# Fitting an antibody to a charged helical surface

How does an antibody grip a surface where acids, bases and a few aromatic rings lie side by side? Polar groups give up water when buried and need partners in return, while rings need close packing. The target here, an ANR family transcriptional regulator from Pasteurellaceae, poses this problem across a mostly helical site.

Target sequence: MKQKLKDQVKFDRFKHFSEEAASLERKGDYKNASNAWSDASRNATNEINKKWCNNRADFCDRVAKKPF

Starting antibody Fv: VH: QVQLQQSGPRLVRPSQTLSLTCAISGDSISASGQTWSWIRQSPSRGLEWLGKTRYQSSWINYYAVSVKSRITVNPDTSRNQFTLQLNSVTPEDTALYYCARPGSDTLANDVLGYWGQGTLVTVSS VL: QSALTQPASVSGSPGQSITISCTGTSSDVGGLVFVSWYQQHPDKAPKVLLYDVSKRPSGVSSRFSGSKSGNTASLTISGLQAEDQADYHCSSLPAVPKTVFGGGTKLTVL

A model of the two together, with the target as the first chain:
Amino acid sequence: MKQKLKDQVKFDRFKHFSEEAASLERKGDYKNASNAWSDASRNATNEINKKWCNNRADFCDRVAKKPF
Amino acid sequence: QVQLQQSGPRLVRPSQTLSLTCAISGDSISASGQTWSWIRQSPSRGLEWLGKTRYQSSWINYYAVSVKSRITVNPDTSRNQFTLQLNSVTPEDTALYYCARPGSDTLANDVLGYWGQGTLVTVSS
Amino acid sequence: QSALTQPASVSGSPGQSITISCTGTSSDVGGLVFVSWYQQHPDKAPKVLLYDVSKRPSGVSSRFSGSKSGNTASLTISGLQAEDQADYHCSSLPAVPKTVFGGGTKLTVL
């Protein structure tokens, strides 16, 4: 365990943005979801996750502009 | 190297439209997932994010609530530049305006590593 | 509205350490997770010093360090030098895609 003075919050940007994006998408906020999926893709550590997030960003962008 | 070069008028009359241009070299404005932002700075409000544009499957614009009714950010891929238009300006829009892009080594769209030189715009009669 | 509060000014002597605080409101406590710090010399654009609370971009001196405790982030400058005299801005991302900035802190090196 590191010293108390070194208790920096360590954040996984990929997890943060992907969870935010999924939440926004479920709420129907596709415009902001697209931005969050794009941020998740930028922070993905493997190509499968990167492609998946980028595909979600594309999908959310298209839905925001042309709802079902 | 990525460089952002700003241009535009420095004096704008109240009720008119403020229009600034940011020309990009060393990068493509349509690079997938890249974002292009406008920020302004004044003594009373400090730094203030105004909005951004991002290319995904199409161009997507995001605007700060404080200016959302008056702002437009327009990409121009043929000239590799993007513009800020702010309508119905008042003296409270007097500020130093910057364009910006995320830094390459931070891997975060919210961390702005490349900035234009700044344009001081005065709104006065 | 959410705002990040910084002291208007701080000062220090060469060789000393100084700390600049950045405090979120109650609605911004979680937004301090993505705290960044910018240095701005007169007539220059801001330059990234730190992101994600404590990470340094390539080329930034290790004299600059960052921490966060509760709803306050801190920038510490050790071994203060004359060229450190500048304005310092914190920022956070309280809601995607919005970025907010602190009011800025003027550091004077005496």

All structures and binding outcomes here are computed predictions, with no assay behind them. Antibody residues carry HC (heavy chain) or LC (light chain), and unmarked residues are the target's. Numbering is sequential along each chain. Each mutant is built on and compared with the reference, the best design so far.

## CDR-H3 and the light chain around D39 and R13

True or false: HC N109→R is predicted to outperform the starting design. False, it does far worse. The asparagine hydrogen-bonds to D39 and R42, whereas the mutant cannot be placed reliably on the target. Arginine may be too long here, or repelled by R42.

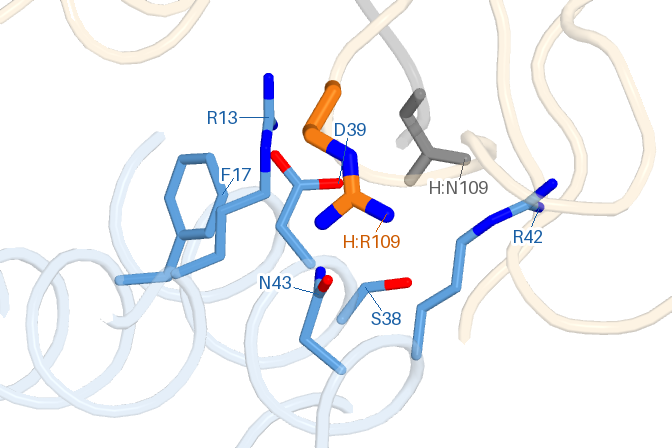
HC N109→R laid onto the reference pose, with the old side chain gray, the new one orange, and target residues including D39 and R42 blue. Each close-up shows one of several predicted models, with close polar atoms joined by dashes; the text counts only contacts that most of the models share.

Which way does predicted affinity move with HC L107→Y + LC D52→E? Sharply downward. In the reference, the leucine backbone hydrogen-bonds to N43 and the aspartate forms a salt bridge with R13. The mutant has no dependable pose, and either mutation could be responsible.

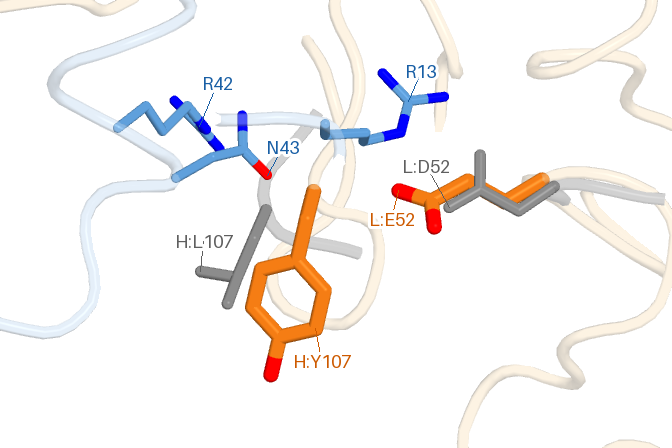
HC L107→Y + LC D52→E laid onto the reference pose, with R13, R42 and N43.

Does LC L93→Y leave predicted affinity unchanged? No, it increases, and this mutant becomes the reference. Tyrosine keeps leucine's contact with F17 and adds hydrogen bonds to N35 and D39. An aromatic ring plausibly suits the neighbouring phenylalanine. HC R101 also no longer sits near the like-charged R42.

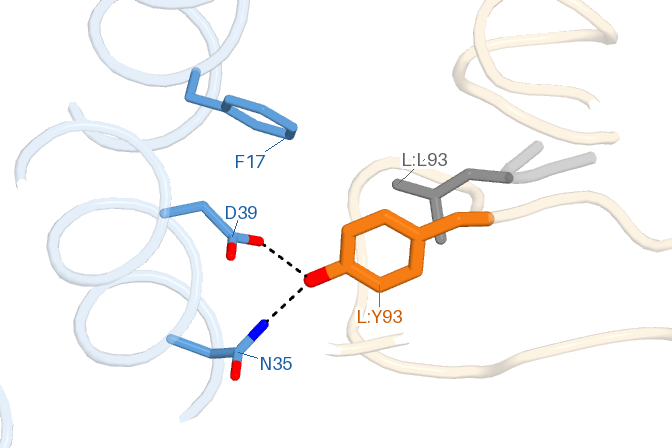
LC L93→Y with F17, N35 and D39.

Say we put LC D52→Q into the binder: gain, loss or no real change in predicted binding? A large loss. Glutamine still rests against R13 but cannot form aspartate's salt bridge, which suggests that the charge matters more than mere contact.

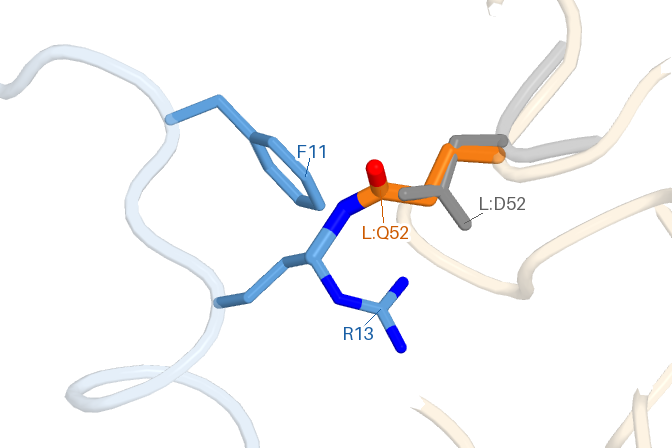
LC D52→Q with F11 and R13.

## CDR-H2 and CDR-L1 at the acidic and aromatic patches

True or false: HC Q56→R should beat the reference in modelled binding. False, it underperforms. Arginine keeps glutamine's contacts with N54 and A57 but loses D58, while HC S57 and HC S58 lose hydrogen bonds to D61. Even beside two acids, a positive charge apparently cannot make up for a poorer fit.

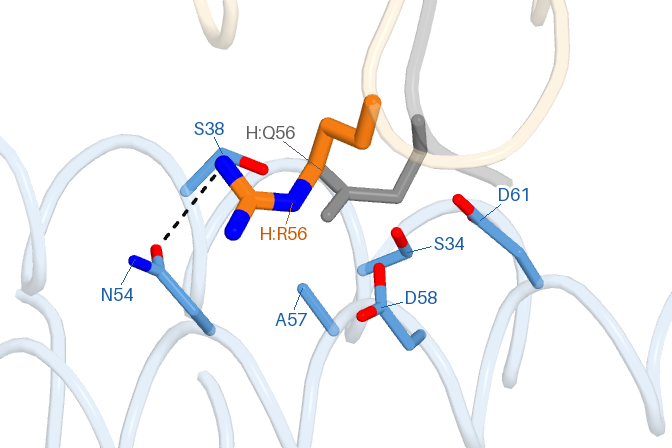
HC Q56→R with N54, A57, D58 and D61.

Where does computed affinity go with LC F34→V + LC K55→F? Downward. The original phenylalanine lies against R13, H16 and F17, while valine touches only F11. At LC 55, a marginal contact with V9 disappears. Losing the ring at LC 34 is the likelier cause, though the pair does not isolate it.

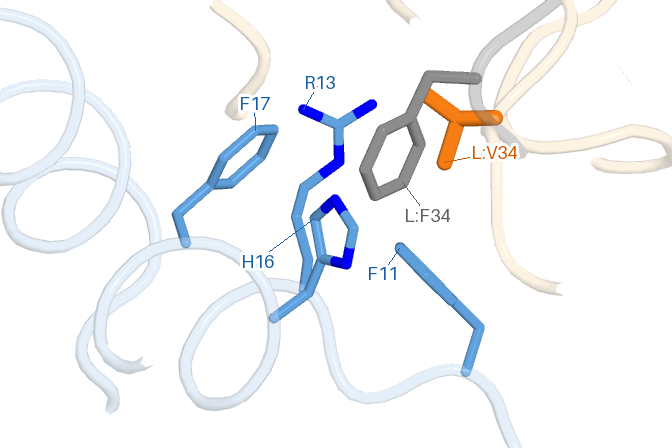
LC F34→V with F11, R13, H16 and F17.

Is predicted affinity intact after LC F34→D? No, it drops. Aspartate gains a salt bridge with R13 but gives up H16 and F17. One more ion pair seems to be worth less than the ring's broad packing.

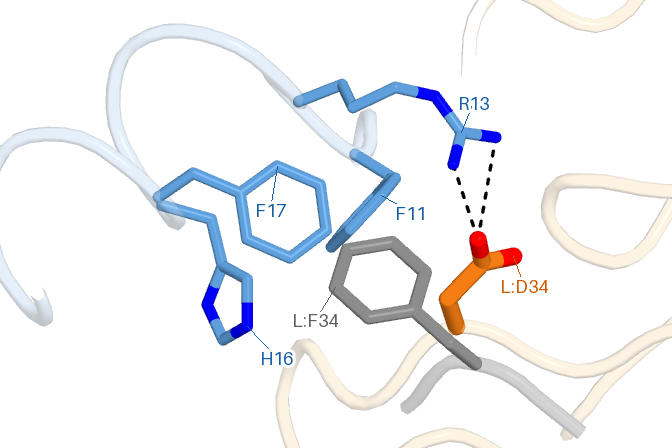
LC F34→D with F11, R13, H16 and F17.

## The heavy-chain loops from S34 to R62

Suppose we introduce HC R54→Y + HC L107→F. Does modelled binding gain, lose or hold? It loses heavily. In the reference, the arginine hydrogen-bonds to both the backbone and side chain of S34, and the leucine contacts R13 and N43. The mutant's placement is too uncertain to show what either ring does.

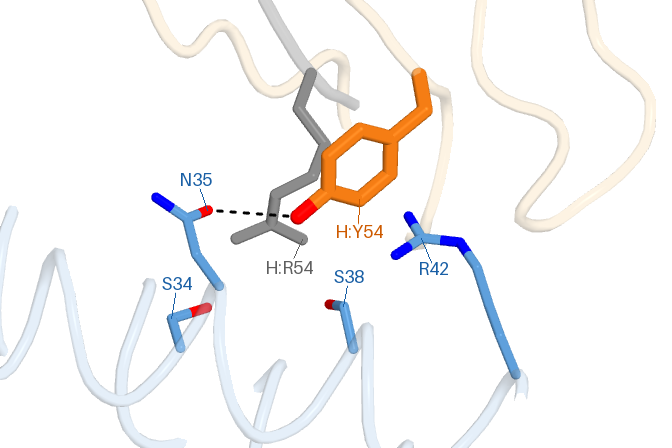
HC R54→Y with S34, N35, S38 and R42.

True or false: HC S32→E + HC S57→T is expected to bind better than the reference. True, and both mutations are carried forward. Glutamate hydrogen-bonds to N54, where the shorter serine had no stable contact. Threonine keeps the hydrogen bond from HC 57 to D61, adds one through its backbone and nestles against D58 and R62. Longer reach and an extra methyl group could each help, but their shares are unknown.

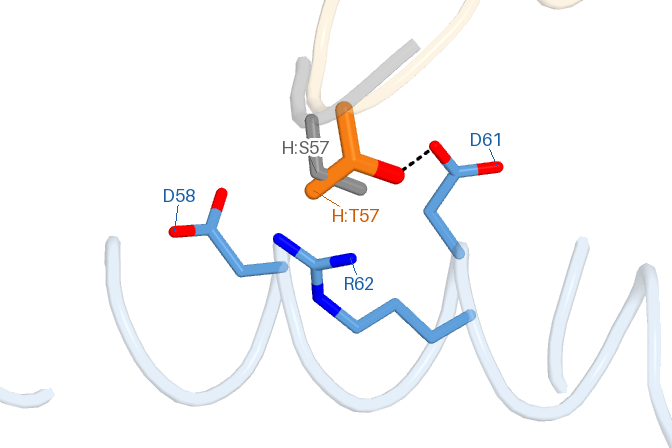
HC S57→T with D58, D61 and R62.

In which direction does HC Q56→R + LC F34→L move predicted affinity? Far downward. The glutamine hydrogen-bonds to N54 and D58, and the phenylalanine covers R13, H16 and F17. With both replaced, no trustworthy pose emerges. The arginine is already unfavourable alone, so leucine's part is unclear.

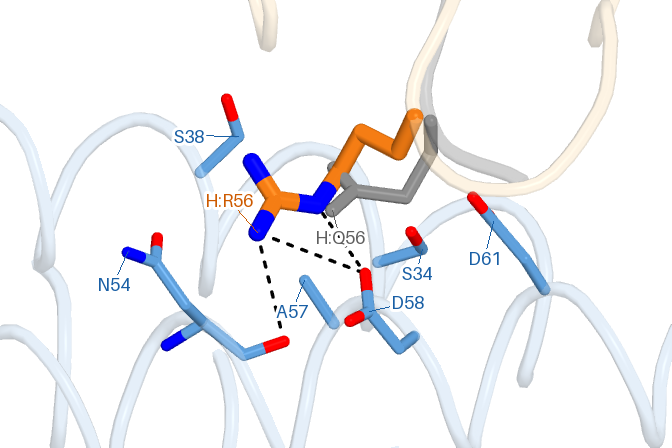
HC Q56→R with N54, A57, D58 and D61.

Does HC Q56→H + HC G103→Q preserve computed affinity? No, it falls steeply. Histidine bonds to the N54 backbone but lacks the original hydrogen bond to D58, and HC T57 loses its backbone bond to D61. At HC 103, glycine grazes R42 and its replacement finds no lasting partner. A disturbed CDR-H2 network is one plausible cause.

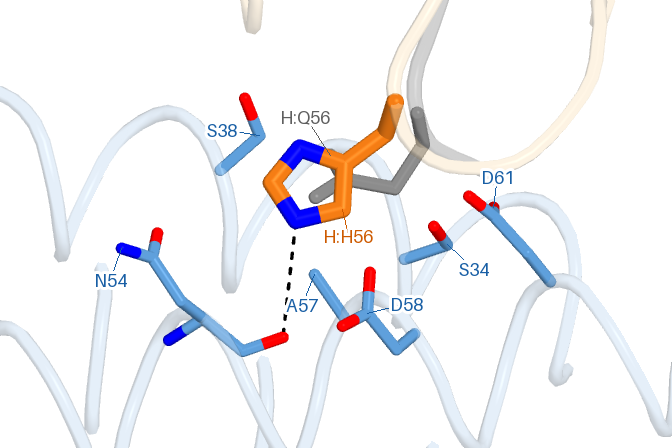
HC Q56→H with N54, A57, D58 and D61.

Say we make HC R54→N alone: gain, loss or no real change in predicted binding? A large loss. Asparagine bonds to S38 in place of arginine's bonds to S34, and HC Q56 lets go of A57 and D58. Arginine's reach may therefore help seat the whole loop.

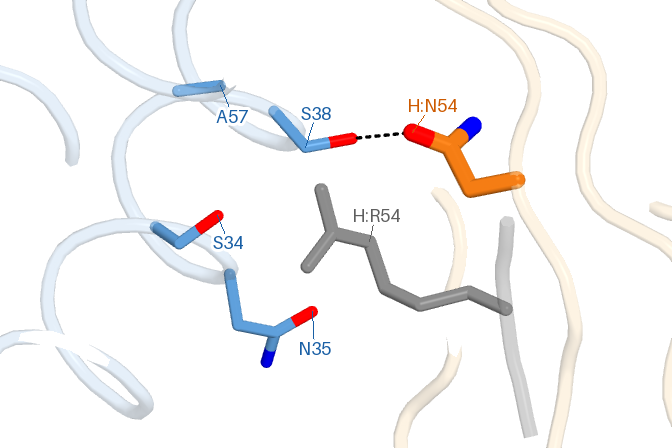
HC R54→N with S34, N35, S38 and A57.

True or false: HC R54→Q + HC L107→P is predicted to outbind the reference. False, it falls far short. Proline retains leucine's backbone bond to N43 and also touches R13. Glutamine trades S34 for S38, and HC Q56 again loses D58. The resemblance to the asparagine mutant points to HC 54, without clearing proline.

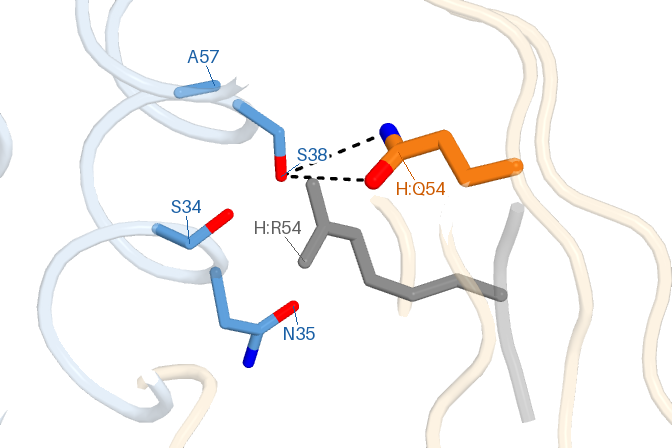
HC R54→Q with S34, N35, S38 and A57.

## CDR-H3, CDR-L3 and the surrounding loops

Which way does expected affinity shift with HC G103→K + LC A95→G? Upward, making this the new reference. Lysine has no stable target contact where glycine grazed R42, and the new LC glycine only brushes E20, where alanine had no steady partner. Elsewhere, LC V53 now meets F11 and LC V96 meets N32, while LC Y93 loses its bond to N35. These contacts do not clearly explain the gain.

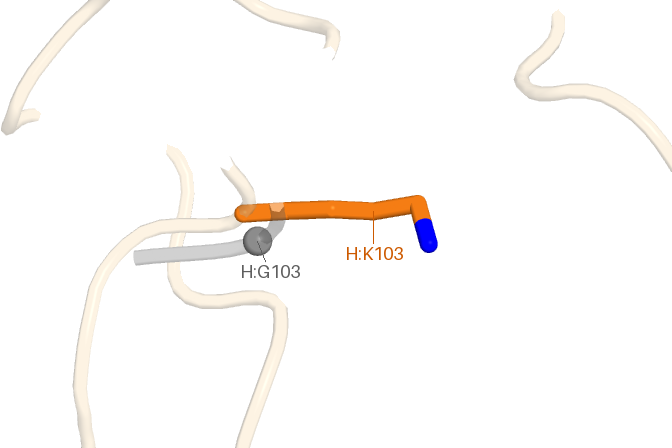
HC G103→K, with no target residue close enough to draw.

Does LC Y93→F leave predicted affinity intact? Yes, it is about the same, and the reference keeps tyrosine. Phenylalanine holds on to F17 but lacks the hydroxyl that bonds to D39. This suggests that tyrosine's advantage over leucine comes mainly from its ring.

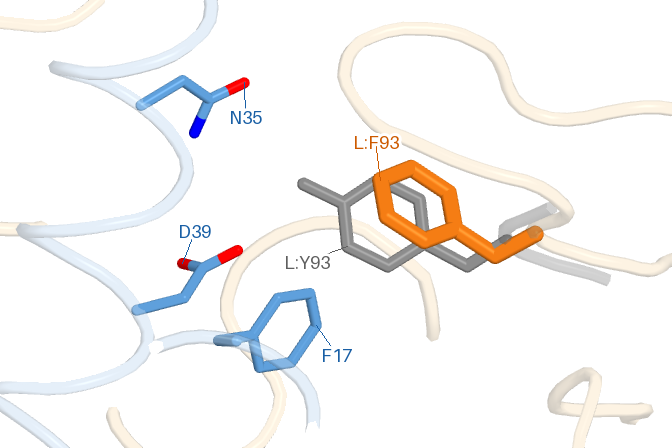
LC Y93→F with F17, N35 and D39.

Imagine HC Q56→G + HC A108→Q in the binder. Is modelled binding stronger, weaker or much the same? Much weaker. Glycine keeps none of the contacts from HC 56 to N54, A57, D58 and D61. The new glutamine leans on R13, which alanine only skims, but this probably cannot offset the missing side chain.

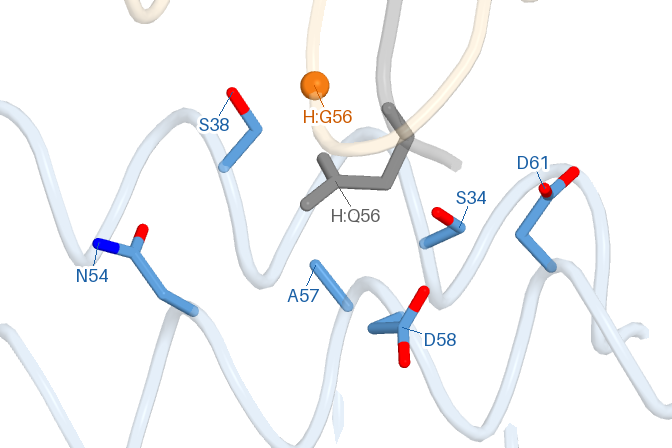
HC Q56→G with N54, A57, D58 and D61.

True or false: LC V96→N improves computed binding. False, it weakens it. Asparagine adds hydrogen bonds to N35 and D39 but loses valine's packing against E20 and N32, and HC K52 loses its own bond to N35. The new bonds may do little more than replace those made to water.

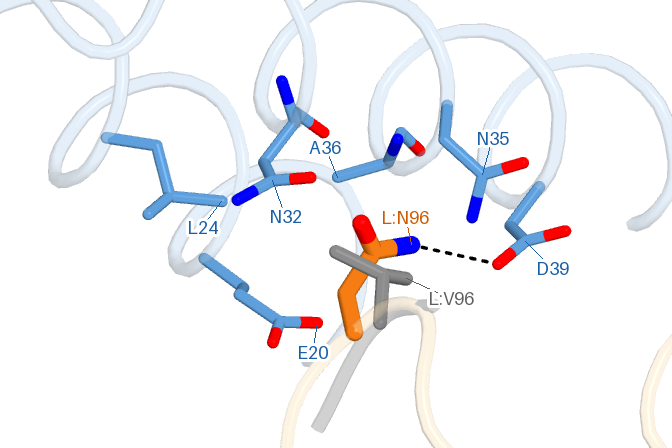
LC V96→N with E20, N32, N35, A36 and D39.

Where does predicted affinity head with HC I60→K + LC V53→F? Steeply down. Lysine keeps isoleucine's contact with D61, without forming a salt bridge, and loses K31, perhaps through charge repulsion. Phenylalanine loses valine's contact with F11. HC R54 also parts from S34, and the cost cannot be assigned to one mutation.

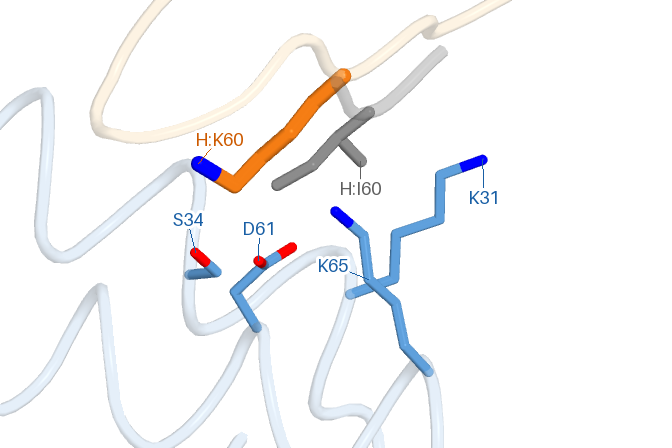
HC I60→K with K31, S34, D61 and K65.

## The whole interface

The best design of the series carries HC S32→E + HC S57→T + HC G103→K + LC L93→Y + LC A95→G. It is predicted to bind far better than the start, and its interface is modelled with confidence.

Its sequence: VH: QVQLQQSGPRLVRPSQTLSLTCAISGDSISAEGQTWSWIRQSPSRGLEWLGKTRYQTSWINYYAVSVKSRITVNPDTSRNQFTLQLNSVTPEDTALYYCARPKSDTLANDVLGYWGQGTLVTVSS VL: QSALTQPASVSGSPGQSITISCTGTSSDVGGLVFVSWYQQHPDKAPKVLLYDVSKRPSGVSSRFSGSKSGNTASLTISGLQAEDQADYHCSSYPGVPKTVFGGGTKLTVL

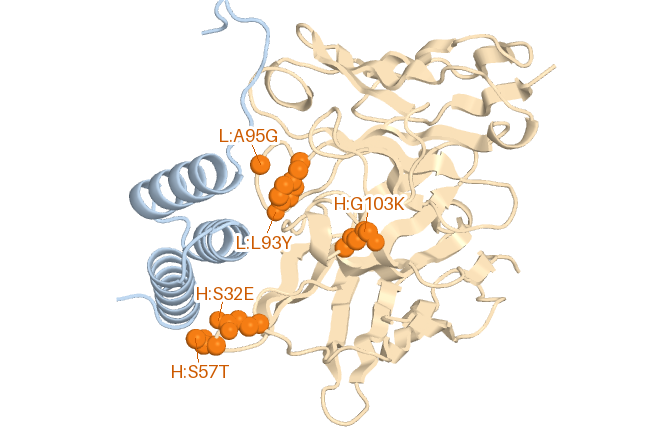
The final complex, with the target pale blue, the binder pale orange and the side chains that differ from the start as orange spheres.

In CDR-H2, the predictions favour closely fitted polar side chains: arginine at HC 54 reaching S34, glutamine at HC 56 bonding to N54 and D58, and a small hydroxyl-bearing residue at HC 57 facing D61. HC I60 adds packing against K31 and D61, though it is never varied alone.

Elsewhere they favour an acid at LC 52, which shares R13 with the untested HC D110, and aromatic rings at LC 34 and LC 93 against F17. Tyrosine and phenylalanine serve about equally at LC 93, and compact, nonpolar valine suits LC 96.

They argue against shortening HC R54, putting arginine at HC 56 or HC 109, neutralizing LC D52, and trading the packing at LC 34 or LC 96 for extra polar bonds.